Fitting an antibody to a Deinococcus elongation factor domain protein

An arginine sits just past a glycine and an alanine, where a short loop gives way to a strand. It marks our site on the translation elongation factor EFTu/EF1A C-terminal domain-containing protein from Deinococcus, and our binder is an antibody Fv. Every structure and binding verdict here is computed from models, and none is measured.

Here is the target: MQENRGKEQPDVAAEISYLSPDRGRKSGIQSGAWSHLHYQNETWHVWQHFKDTAWVWPGETHTVYLSFQYPLLQVGRLDVGTTFVLVEGARVVAYGKVTQLLHLAENTEQQRTSPFQEVQE

And here is the starting antibody: VH: EVQLVESGGVVVQPGGSLRLSCAASGFTIELYSMSWVRQAPGKGLEWVSLIFNEGNLIYYADSVKGRFTISRDNSKNSLYLQMSSLRAEDTALYYCASVDYDDDNYYYSAMAVWGKGTTVTVSS VL: DIQMTQSPSSLSASVGDRVTITCQASQVIDNYLNWYQQKPGKAPKLLIYDATSLHTGVPSRFSGSGSGTDFTFTISSLQPEDIATYYCQQVYGYPFTFGPGTKVDIK

Structure prediction before any mutation:
């Protein structure tokens, strides 16, 4: 499992709208949560970190920092304006849109120079 | 009472088409992710297809891709499987099932509610 | 596609015996594994999700363990009503796949 880079070194920022409790999650999400992000027919593992709160709740919209488990595999696919869903099992729980590329390029360059390095979990 | 009832299974010739239905009662199907699973006579379970709660993600087993289409009609509280180009190996009991399992904090892909199944026989 | 195997394919045991069924995935699937019970002529019933968690209402004699590629399903004390075929299912990746099943019978 790749190291969680938190707020300090996220790959991107996104605006994420969480579905209301009747359609999505029933409980809140703590900053640092491990999540599944689906776009362009593939599902990826990410960590979510919130800019100005420790928790977000169903029905809310927030700016969220995202760190991918494998940022190198996002090159050429992920850009400002890319839309995605967050899923839990076989269920959509949120909709999102990338608003800013932060450290994605820097983080993909690090991954290229250490392709078989053992990952922290 | 929460219940799923499949229908539409009949004997059909190879190359034919058939639509299976799954009617839900005791809950609103629109709010759930749903799946079809089949079981050939004397054989094990084979997952066929799945449609997410929001309707925007759909997956198929390789053996049915391009021939089967999963869909839902919320006004009828029903799930469908449109089958075409049917083959002898499609002969099976077809179940519909929920796919969302909520253990209070997270949704898991686990099939907690099943129908009784409807039998499709593909025979010359 | 992720292939699932189960062992044994069938077994017979006495009431009160400990029964163990194994399930193996062709690649790492973390904990994304379910166990189902199917009694003759009936639809499958979910017993265990997320490899180790009991579904609501399932008797405590049923348990699951393992992670990664190797998983174990245990009935601590076999009862007459446990005559069934048991299936594992991976839900790590699409297409979802079931194991071939293990038929459990009473001597």
């Amino acid at each position: 499992m790749q190291e969680n880079r938190g707020k300090e070194q996220p790959d991107v920022a996104a605006e994420i709208s969480y579905l209301s409790p009747d359609r999505g999650r029933k409980s809140g999400i703590q900053s640092g949560a491990w999540s599944h992000l689906h776009y362009q027919n593939e599902t990826w593992h990410v960590w979510q970190h919130f800019k100005d709160t420790a928790w977000v709740w169903p029905g809310e919209t927030h700016t969220v920092y995202l760190s991918f488990q494998y940022p190198l595999l996002q090159v050429g696919r992920l850009d400002v304006g890319t839309t995605f869903v967050l899923v839990e099992g076989a269920r959509v729980v949120a909709y999102g849109k990338v608003t800013q590329l932060l450290h994605l390029a820097e983080n993909t360059e690090q991954q290229r120079t250490s392709p078989f390095q053992e990952v922290q979990e | 009472e929460v219940q799923l009832v499949e229908s539409g299974g009949v004997v059909v010739q190879p190359g034919g088409s058939l639509r299976l239905s799954c009617a839900a009662s005791g809950f609103t199907i629109e709010l759930y992710s749903m799946s079809w699973v089949r079981q050939a006579p004397g054989k094990g379970l084979e997952w066929v297809s799945l449609i997410f709660n929001e309707g925007n993600l759909i997956y198929y087993a390789d053996s049915v891709k391009g021939r089967f289409t999963i869909s839902r009609d919320n006004s009828k509280n029903s799930l469908y499987l449109q089958m075409s180009s049917l083959r002898a190996e499609d002969t099976a009991l077809y179940y519909c099932a929920s796919v969302d399992y909520d253990d209070d904090n997270y949704y898991y892909s686990a099939m907690a509610v099943w129908g009784k199944g409807t039998t499709v026989t593909v025979s010359s | 596609d992720i292939q699932m195997t189960q062992s044994p394919s069938s077994l017979s045991a006495s009431v009160g015996d400990r029964v163990t069924i194994t399930c193996q995935a062709s690649q790492v699937i973390d904990n994304y594994l379910n166990w189902y019970q199917q009694k003759p002529g009936k639809a499958p019933k979910l017993l265990i999700y997320d490899a180790t968690s009991l579904h609501t209402g399932v008797p405590s004699r049923f348990s699951g363990s393992g992670s990664g590629t190797d998983f174990t399903f245990t009935i601590s004390s076999l009862q007459p009503e446990d005559i069934a075929t048991y299936y594992c299912q991976q839900v790590y990746g699409y297409p979802f796949t079931f194991g071939p099943g293990t038929k459990v019978d009473i001597k």

Numbering runs sequentially along each chain. Antibody residues are labelled heavy or light, and unlabelled residues belong to the target. Our arginine is Arg91, following Gly89 and Ala90. Nearby are a charged loop, from Asp22 to Ser27, and a hydrophobic patch of Leu19, Val92 and Tyr95. Each round mutates the running best and is compared with it.

We begin with heavy Leu50 to Phe and heavy Asp100 to Gln. The leucine rests on Ala90, and the aspartate forms a salt bridge with Arg91. Predicted binding is weaker. The phenylalanine still meets Ala90, but the glutamine finds no lasting partner and the antibody shifts. Either the lost charge or the added bulk could be responsible.

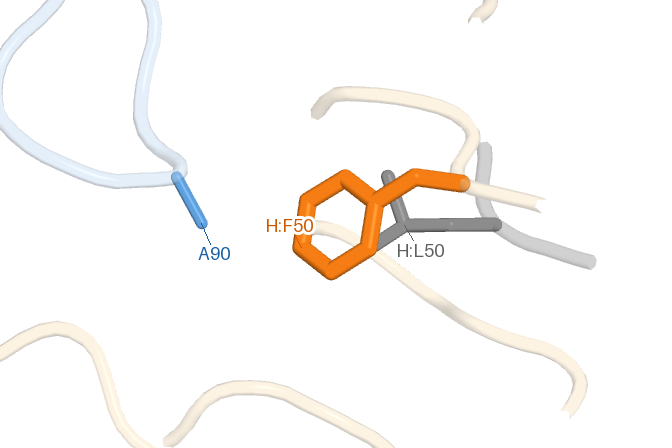
Heavy Leu50 to Phe beside Ala90, with the old side chain gray, the new one orange and the target blue. These views use one predicted model apiece and draw its polar contacts as dashes; the discussion ignores those that don't recur across predictions.

Next come heavy Ser33 to Phe and heavy Tyr59 to Thr. The serine lies against Ala90 and hydrogen-bonds to its backbone, while the tyrosine grazes His38. Predicted binding is much weaker, and the model cannot place the antibody reliably. A ring may simply not fit where the serine sits.

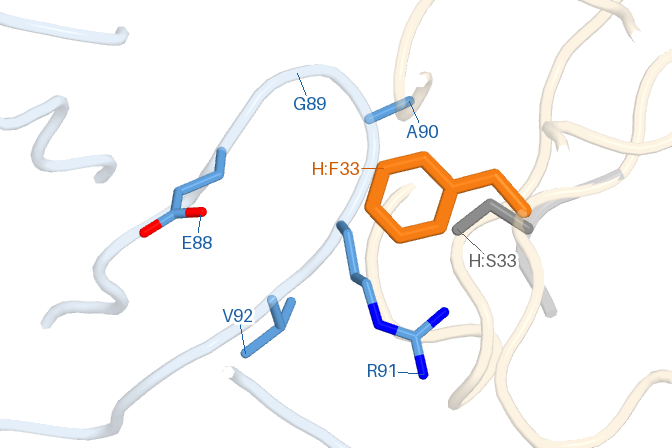
Heavy Ser33 to Phe, overlaid on the earlier pose, near Gly89, Ala90 and Arg91.

Now take heavy Glu54 to Asp and heavy Asn56 to Gly. The glutamate lies across Leu19, Val92 and Tyr95 and pairs with Arg23, and both residues hydrogen-bond to Tyr95. This pair weakens predicted binding. The aspartate keeps only the Tyr95 bond, and the glycine holds nothing. Aspartate has the same charge as glutamate but, one carbon shorter, seems to lack the reach.

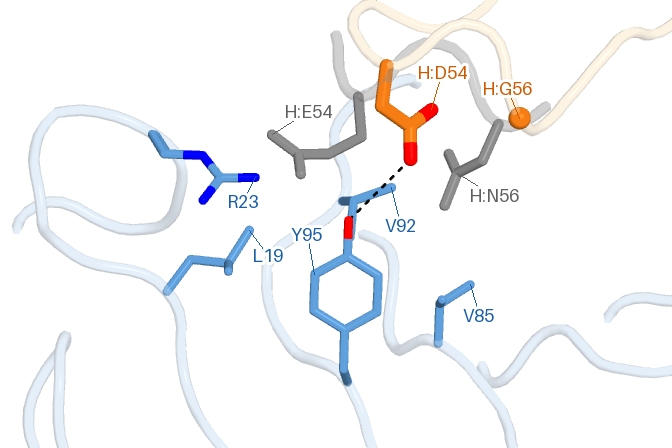
Heavy Glu54 to Asp and Asn56 to Gly, with Leu19, Arg23, Val92 and Tyr95.

Round four makes heavy Glu30 to Met and heavy Ser33 to Leu. The glutamate only brushes Arg23, and the serine is our Ala90 contact. The result is far weaker predicted binding, with no dependable placement. Crowding at heavy 33 is again a suspect, though neither mutation is tested alone.

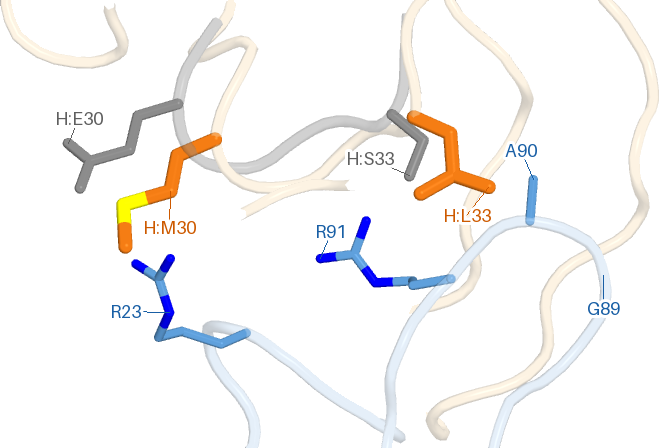
Heavy Ser33 to Leu and Glu30 to Met, overlaid on the earlier pose, near Arg23 and Ala90.

We move to the third heavy loop, with heavy Val99 to Ile and heavy Ser109 to Asp. The valine skims Ala90, and the serine hydrogen-bonds to its backbone. Predicted binding is stronger, so this becomes the running best. The aspartate keeps that bond and settles against Gly89 and Ala90, while the isoleucine has no consistent contact. Heavy Asp103 also gains a hold on Arg25 and the Lys26 backbone, as heavy Tyr107 loses several contacts. The loop may be finding a better seat.

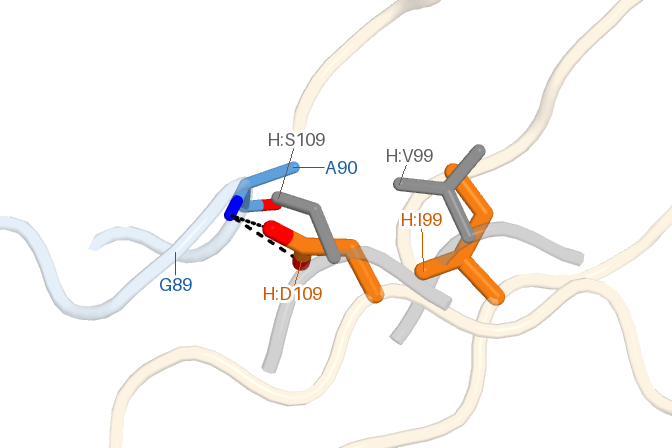
Heavy Ser109 to Asp and Val99 to Ile, beside Gly89 and Ala90.

From there we try heavy Glu54 to Asp with heavy Asp109 to Thr, changing the residue that spans Arg23 and the hydrophobic patch and the one lying on Gly89 and Ala90. Predicted binding comes out much weaker. The threonine keeps the backbone bond without the packing, and heavy Asp54 touches only Val92. Shortening heavy 54 again removes the salt bridge, which probably contributes.

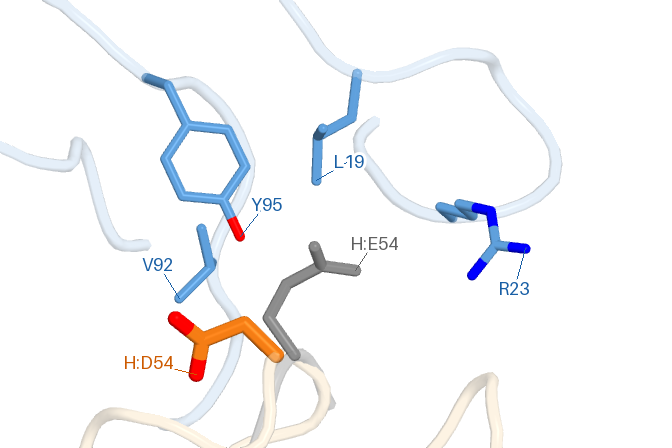
Heavy Glu54 to Asp, with Leu19, Arg23, Val92 and Tyr95.

Round seven combines heavy Leu31 to His, Ser33 to Asn and Asn53 to Val. The leucine touches Asp22 and bonds to Arg91 through its backbone, the serine bonds to Ala90, and the asparagine bonds to the backbones of Arg23 and Val92. We get far weaker predicted binding and no trustworthy complex. Valine's side chain cannot hydrogen-bond, and heavy 33 grows again, so there are at least two plausible causes.

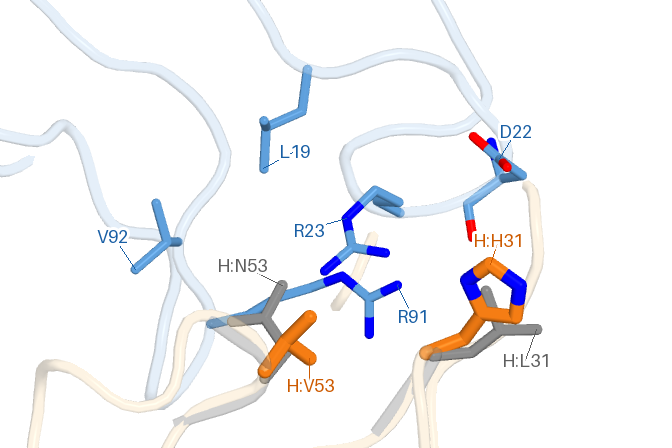
Heavy Asn53 to Val and Leu31 to His, overlaid on the earlier pose, near Asp22, Arg23, Arg91 and Val92.

Consider heavy Asn53 to Asp, Tyr101 to Gln and Asp103 to Glu. The asparagine links two stretches of target backbone, the tyrosine leans on Arg91, and the aspartate grips Arg25, Lys26 and Ser27. Predicted binding is much weaker, leaving the placement uncertain. These mutations look mild, but aspartate lacks asparagine's side-chain hydrogen-bond donor, glutamine lacks the ring, and glutamate may overshoot its partners.

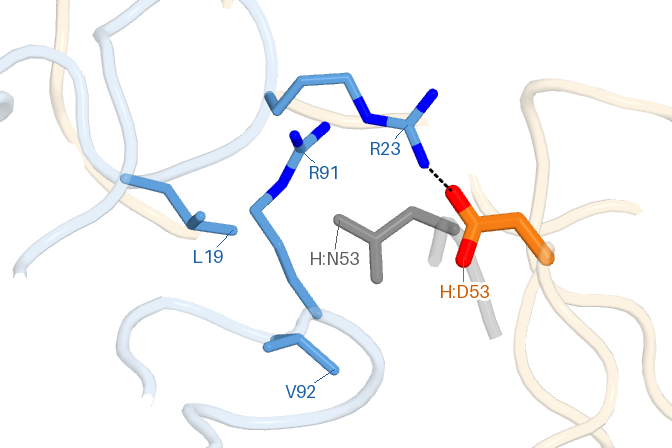
Heavy Asn53 to Asp, with Arg23, Arg91 and Val92.

Next we make heavy Leu31 to Asn and heavy Ser33 to Gly, replacing the contacts with Asp22 and Arg91 and the bond to Ala90. This time predicted binding is stronger, and both mutations carry forward. The asparagine hydrogen-bonds to the backbones of Pro21, Asp22 and Gly24, the glycine just grazes Ala90, and heavy Asp103 gains a salt bridge with Arg91. A polar residue may suit that exposed backbone. And since the serine's bond proves dispensable here, the earlier trouble at heavy 33 looks more like a matter of space.

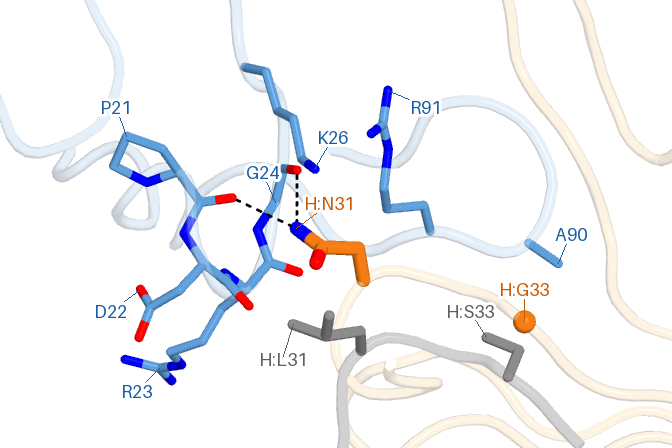
Heavy Leu31 to Asn and Ser33 to Gly, with Pro21, Asp22, Gly24 and Ala90.

Round ten brings heavy Glu54 to Ile and heavy Tyr106 to Trp. The glutamate still spans Arg23 and the patch, and the tyrosine rests on Trp34. Much weaker predicted binding follows. The tryptophan reaches Ser35, His36 and Glu88, but the isoleucine keeps only Val92, and heavy Asn56 loses Tyr95. Hydrophobicity alone apparently cannot replace a long side chain with a polar tip.

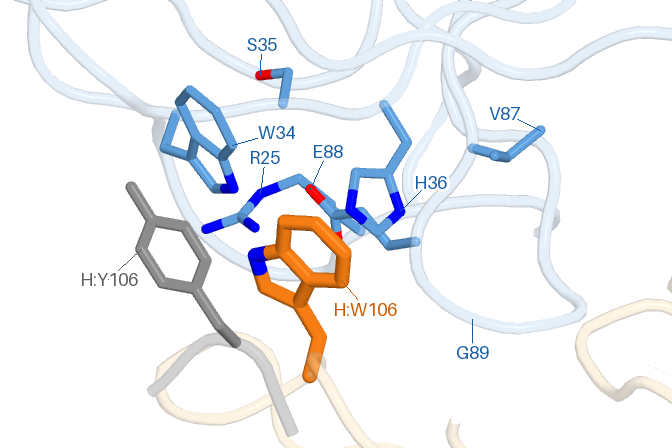
Heavy Tyr106 to Trp, with Trp34, Ser35, His36 and Glu88.

Then come heavy Asn56 to Leu and heavy Tyr108 to Gln. The asparagine bonds to Tyr95, and the tyrosine scarcely meets Gly89. Here predicted binding is far weaker. Neither newcomer holds a contact, and heavy Asn31 loses its bonds to Pro21 and Gly24. The missing Tyr95 bond may matter, since glycine at heavy 56 loses it too.

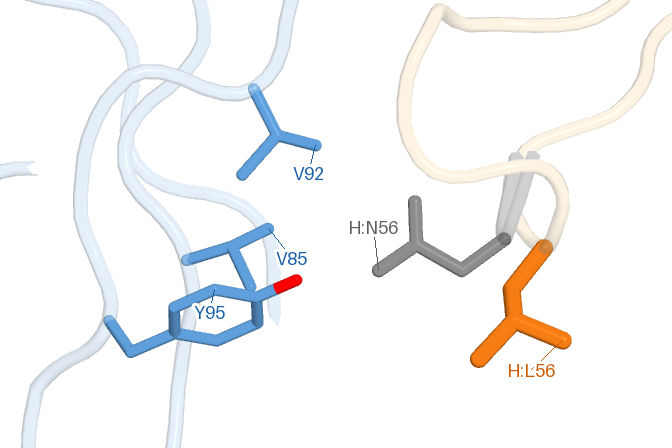
Heavy Asn56 to Leu, with Val85, Val92 and Tyr95.

Round twelve pairs heavy Tyr101 to Ile with light Tyr94 to Pro. The heavy tyrosine lies against Arg91 and bonds to its backbone, while the light one brushes Ala90. Predicted binding is much weaker, and no reliable arrangement emerges. An aromatic ring is a good partner for arginine, so its loss could explain this, as could a proline distorting the light loop.

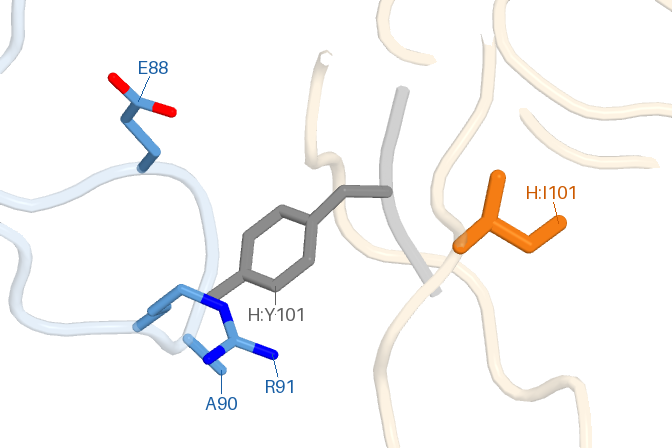
Heavy Tyr101 to Ile, with Glu88, Ala90 and Arg91.

Now we try heavy Phe52 to Thr and heavy Tyr108 to Ile. The phenylalanine covers Val87, Gly89, Ala90 and Arg91, and the tyrosine skims Gly89. Predicted binding is about the same, and the running best stands. The threonine touches Ala90 and Val92, and the isoleucine nothing consistently. The contacts do not explain why losing so broad a ring costs so little.

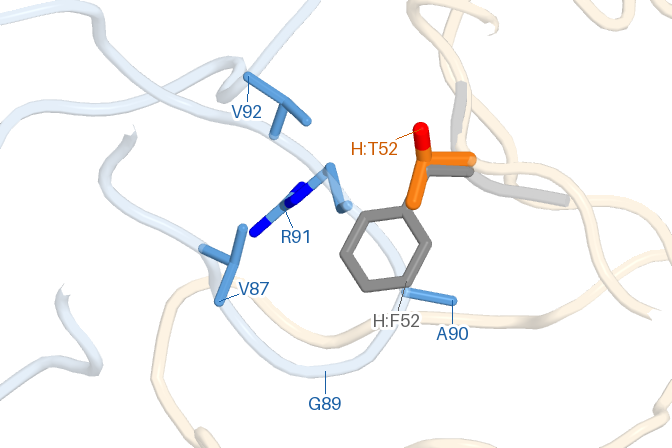
Heavy Phe52 to Thr, with Val87, Gly89, Ala90, Arg91 and Val92.

Take heavy Glu30 to Asp, Asn31 to Pro and Tyr107 to Asn. The glutamate touches Arg23 but sits near the like-charged Asp22, the asparagine bonds to that loop's backbone, and the tyrosine by now has no lasting contact. Together they give stronger predicted binding and a new running best. The proline rests on Arg23, the other two make only glancing contacts, and heavy Tyr101 gains a bond to Lys26. Less repulsion or a stiffer loop might outweigh the lost backbone bonds, but we cannot assign the credit.

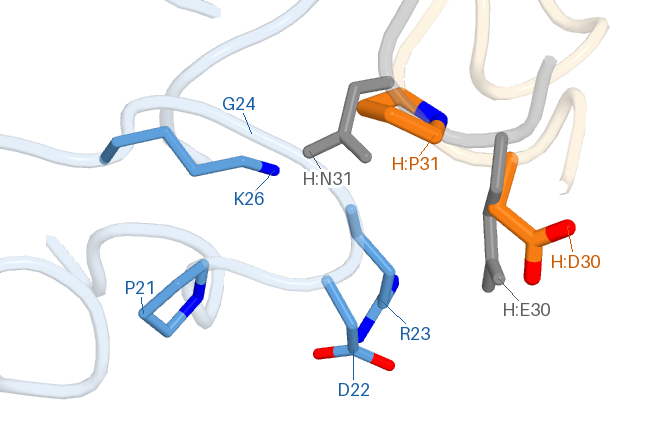
Heavy Asn31 to Pro and Glu30 to Asp, with Pro21, Asp22, Arg23 and Gly24.

Round fifteen makes heavy Asn107 to Tyr and heavy Asp109 to Ile. The asparagine grazes His36, and the aspartate touches Gly89 and bonds to the Ala90 backbone. Predicted binding is essentially unchanged, so we keep neither. The tyrosine lies on His36, and the isoleucine keeps Gly89 without the bond. A gain may offset a loss, or neither position may be very demanding.

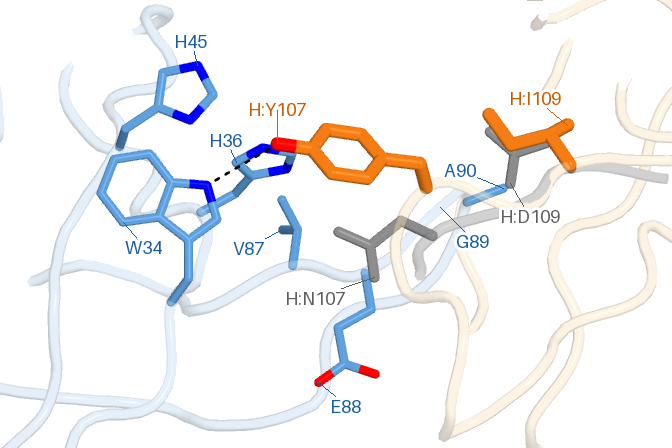
Heavy Asn107 to Tyr and Asp109 to Ile, with His36, Gly89 and Ala90.

Next are heavy Glu54 to Gln and heavy Asp103 to Gly. The glutamate pairs with Arg23 over the patch, and the aspartate pairs with Arg91 while holding Arg25 through Ser27. The outcome is weaker predicted binding. Glutamine preserves the packing and the Tyr95 bond but loses the salt bridge, and glycine gives up nearly everything. Removing two acids from a basic surface is the likely cost.

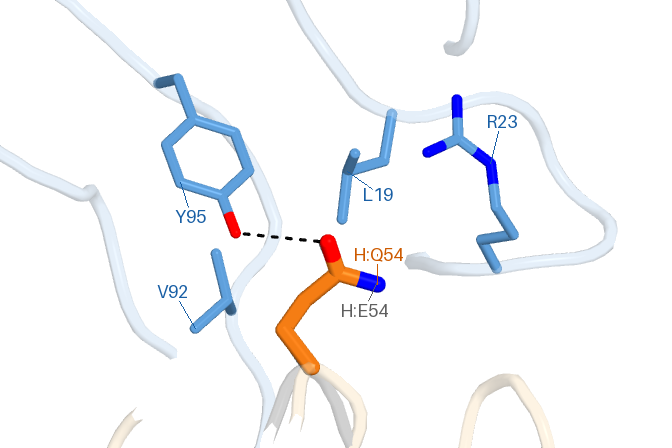
Heavy Glu54 to Gln, with Leu19, Arg23, Val92 and Tyr95.

We turn to heavy Ile99 to Arg, Asp103 to Tyr and Asp109 to Tyr. The isoleucine now rests on Ala90, and the aspartates hold the charged loop, Arg91 and the Gly89–Ala90 turn. Predicted binding is far weaker, with no convincing placement. All three replacements are bulkier and the antibody becomes more positive, both probably unwelcome here.

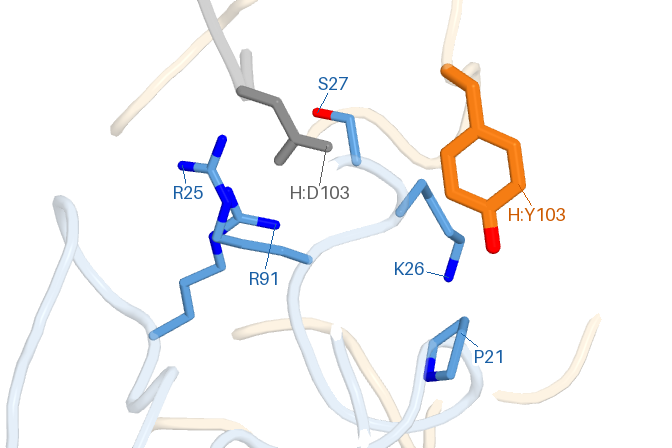
Heavy Asp103 to Tyr, overlaid on the earlier pose, with Arg25, Lys26, Ser27 and Arg91.

The overall best is therefore the design from round fourteen, with a confidently modelled interface and much stronger predicted binding than the start. It carries heavy Asp30, Pro31, Gly33, Ile99, Asn107 and Asp109.

Here is its sequence: VH: EVQLVESGGVVVQPGGSLRLSCAASGFTIDPYGMSWVRQAPGKGLEWVSLIFNEGNLIYYADSVKGRFTISRDNSKNSLYLQMSSLRAEDTALYYCASIDYDDDNYNYDAMAVWGKGTTVTVSS VL: DIQMTQSPSSLSASVGDRVTITCQASQVIDNYLNWYQQKPGKAPKLLIYDATSLHTGVPSRFSGSGSGTDFTFTISSLQPEDIATYYCQQVYGYPFTFGPGTKVDIK

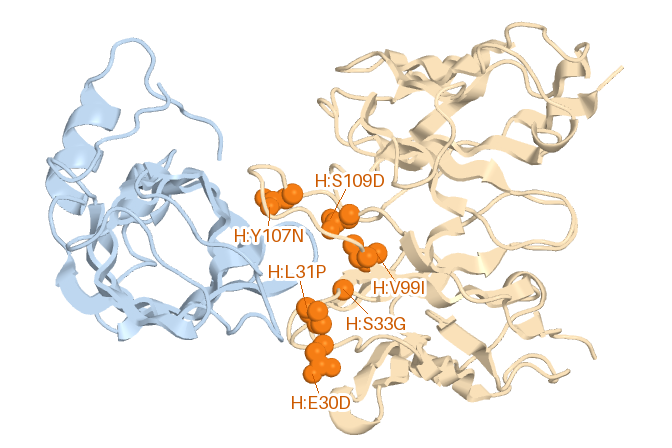
The final complex, with the target pale blue, the antibody pale orange and side chains that differ from the start as orange spheres.

So what does this target want? Mutations always come in groups, so each preference is an inference. The predictions favor acids of the proper length facing its arginines: glutamate at heavy 54, crossing Leu19, Val92 and Tyr95 to pair with Arg23, and aspartate at heavy 103, joining Arg91 to the Arg25–Ser27 stretch. They favor asparagine at heavy 53 for the Arg23 and Val92 backbones, asparagine at heavy 56 for Tyr95, and tyrosine at heavy 101 against Arg91.

Around Ala90 they favor a close fit, with glycine at heavy 33, aliphatic residues at heavy 50 and 99, and aspartate at heavy 109, though isoleucine appears tolerated there. Proline or asparagine suits heavy 31, and heavy 52 and 107 seem to allow some freedom. What they suggest avoiding is added bulk at heavy 33, any shortening or neutralizing of heavy 54, and trading the polar anchors for hydrophobic side chains.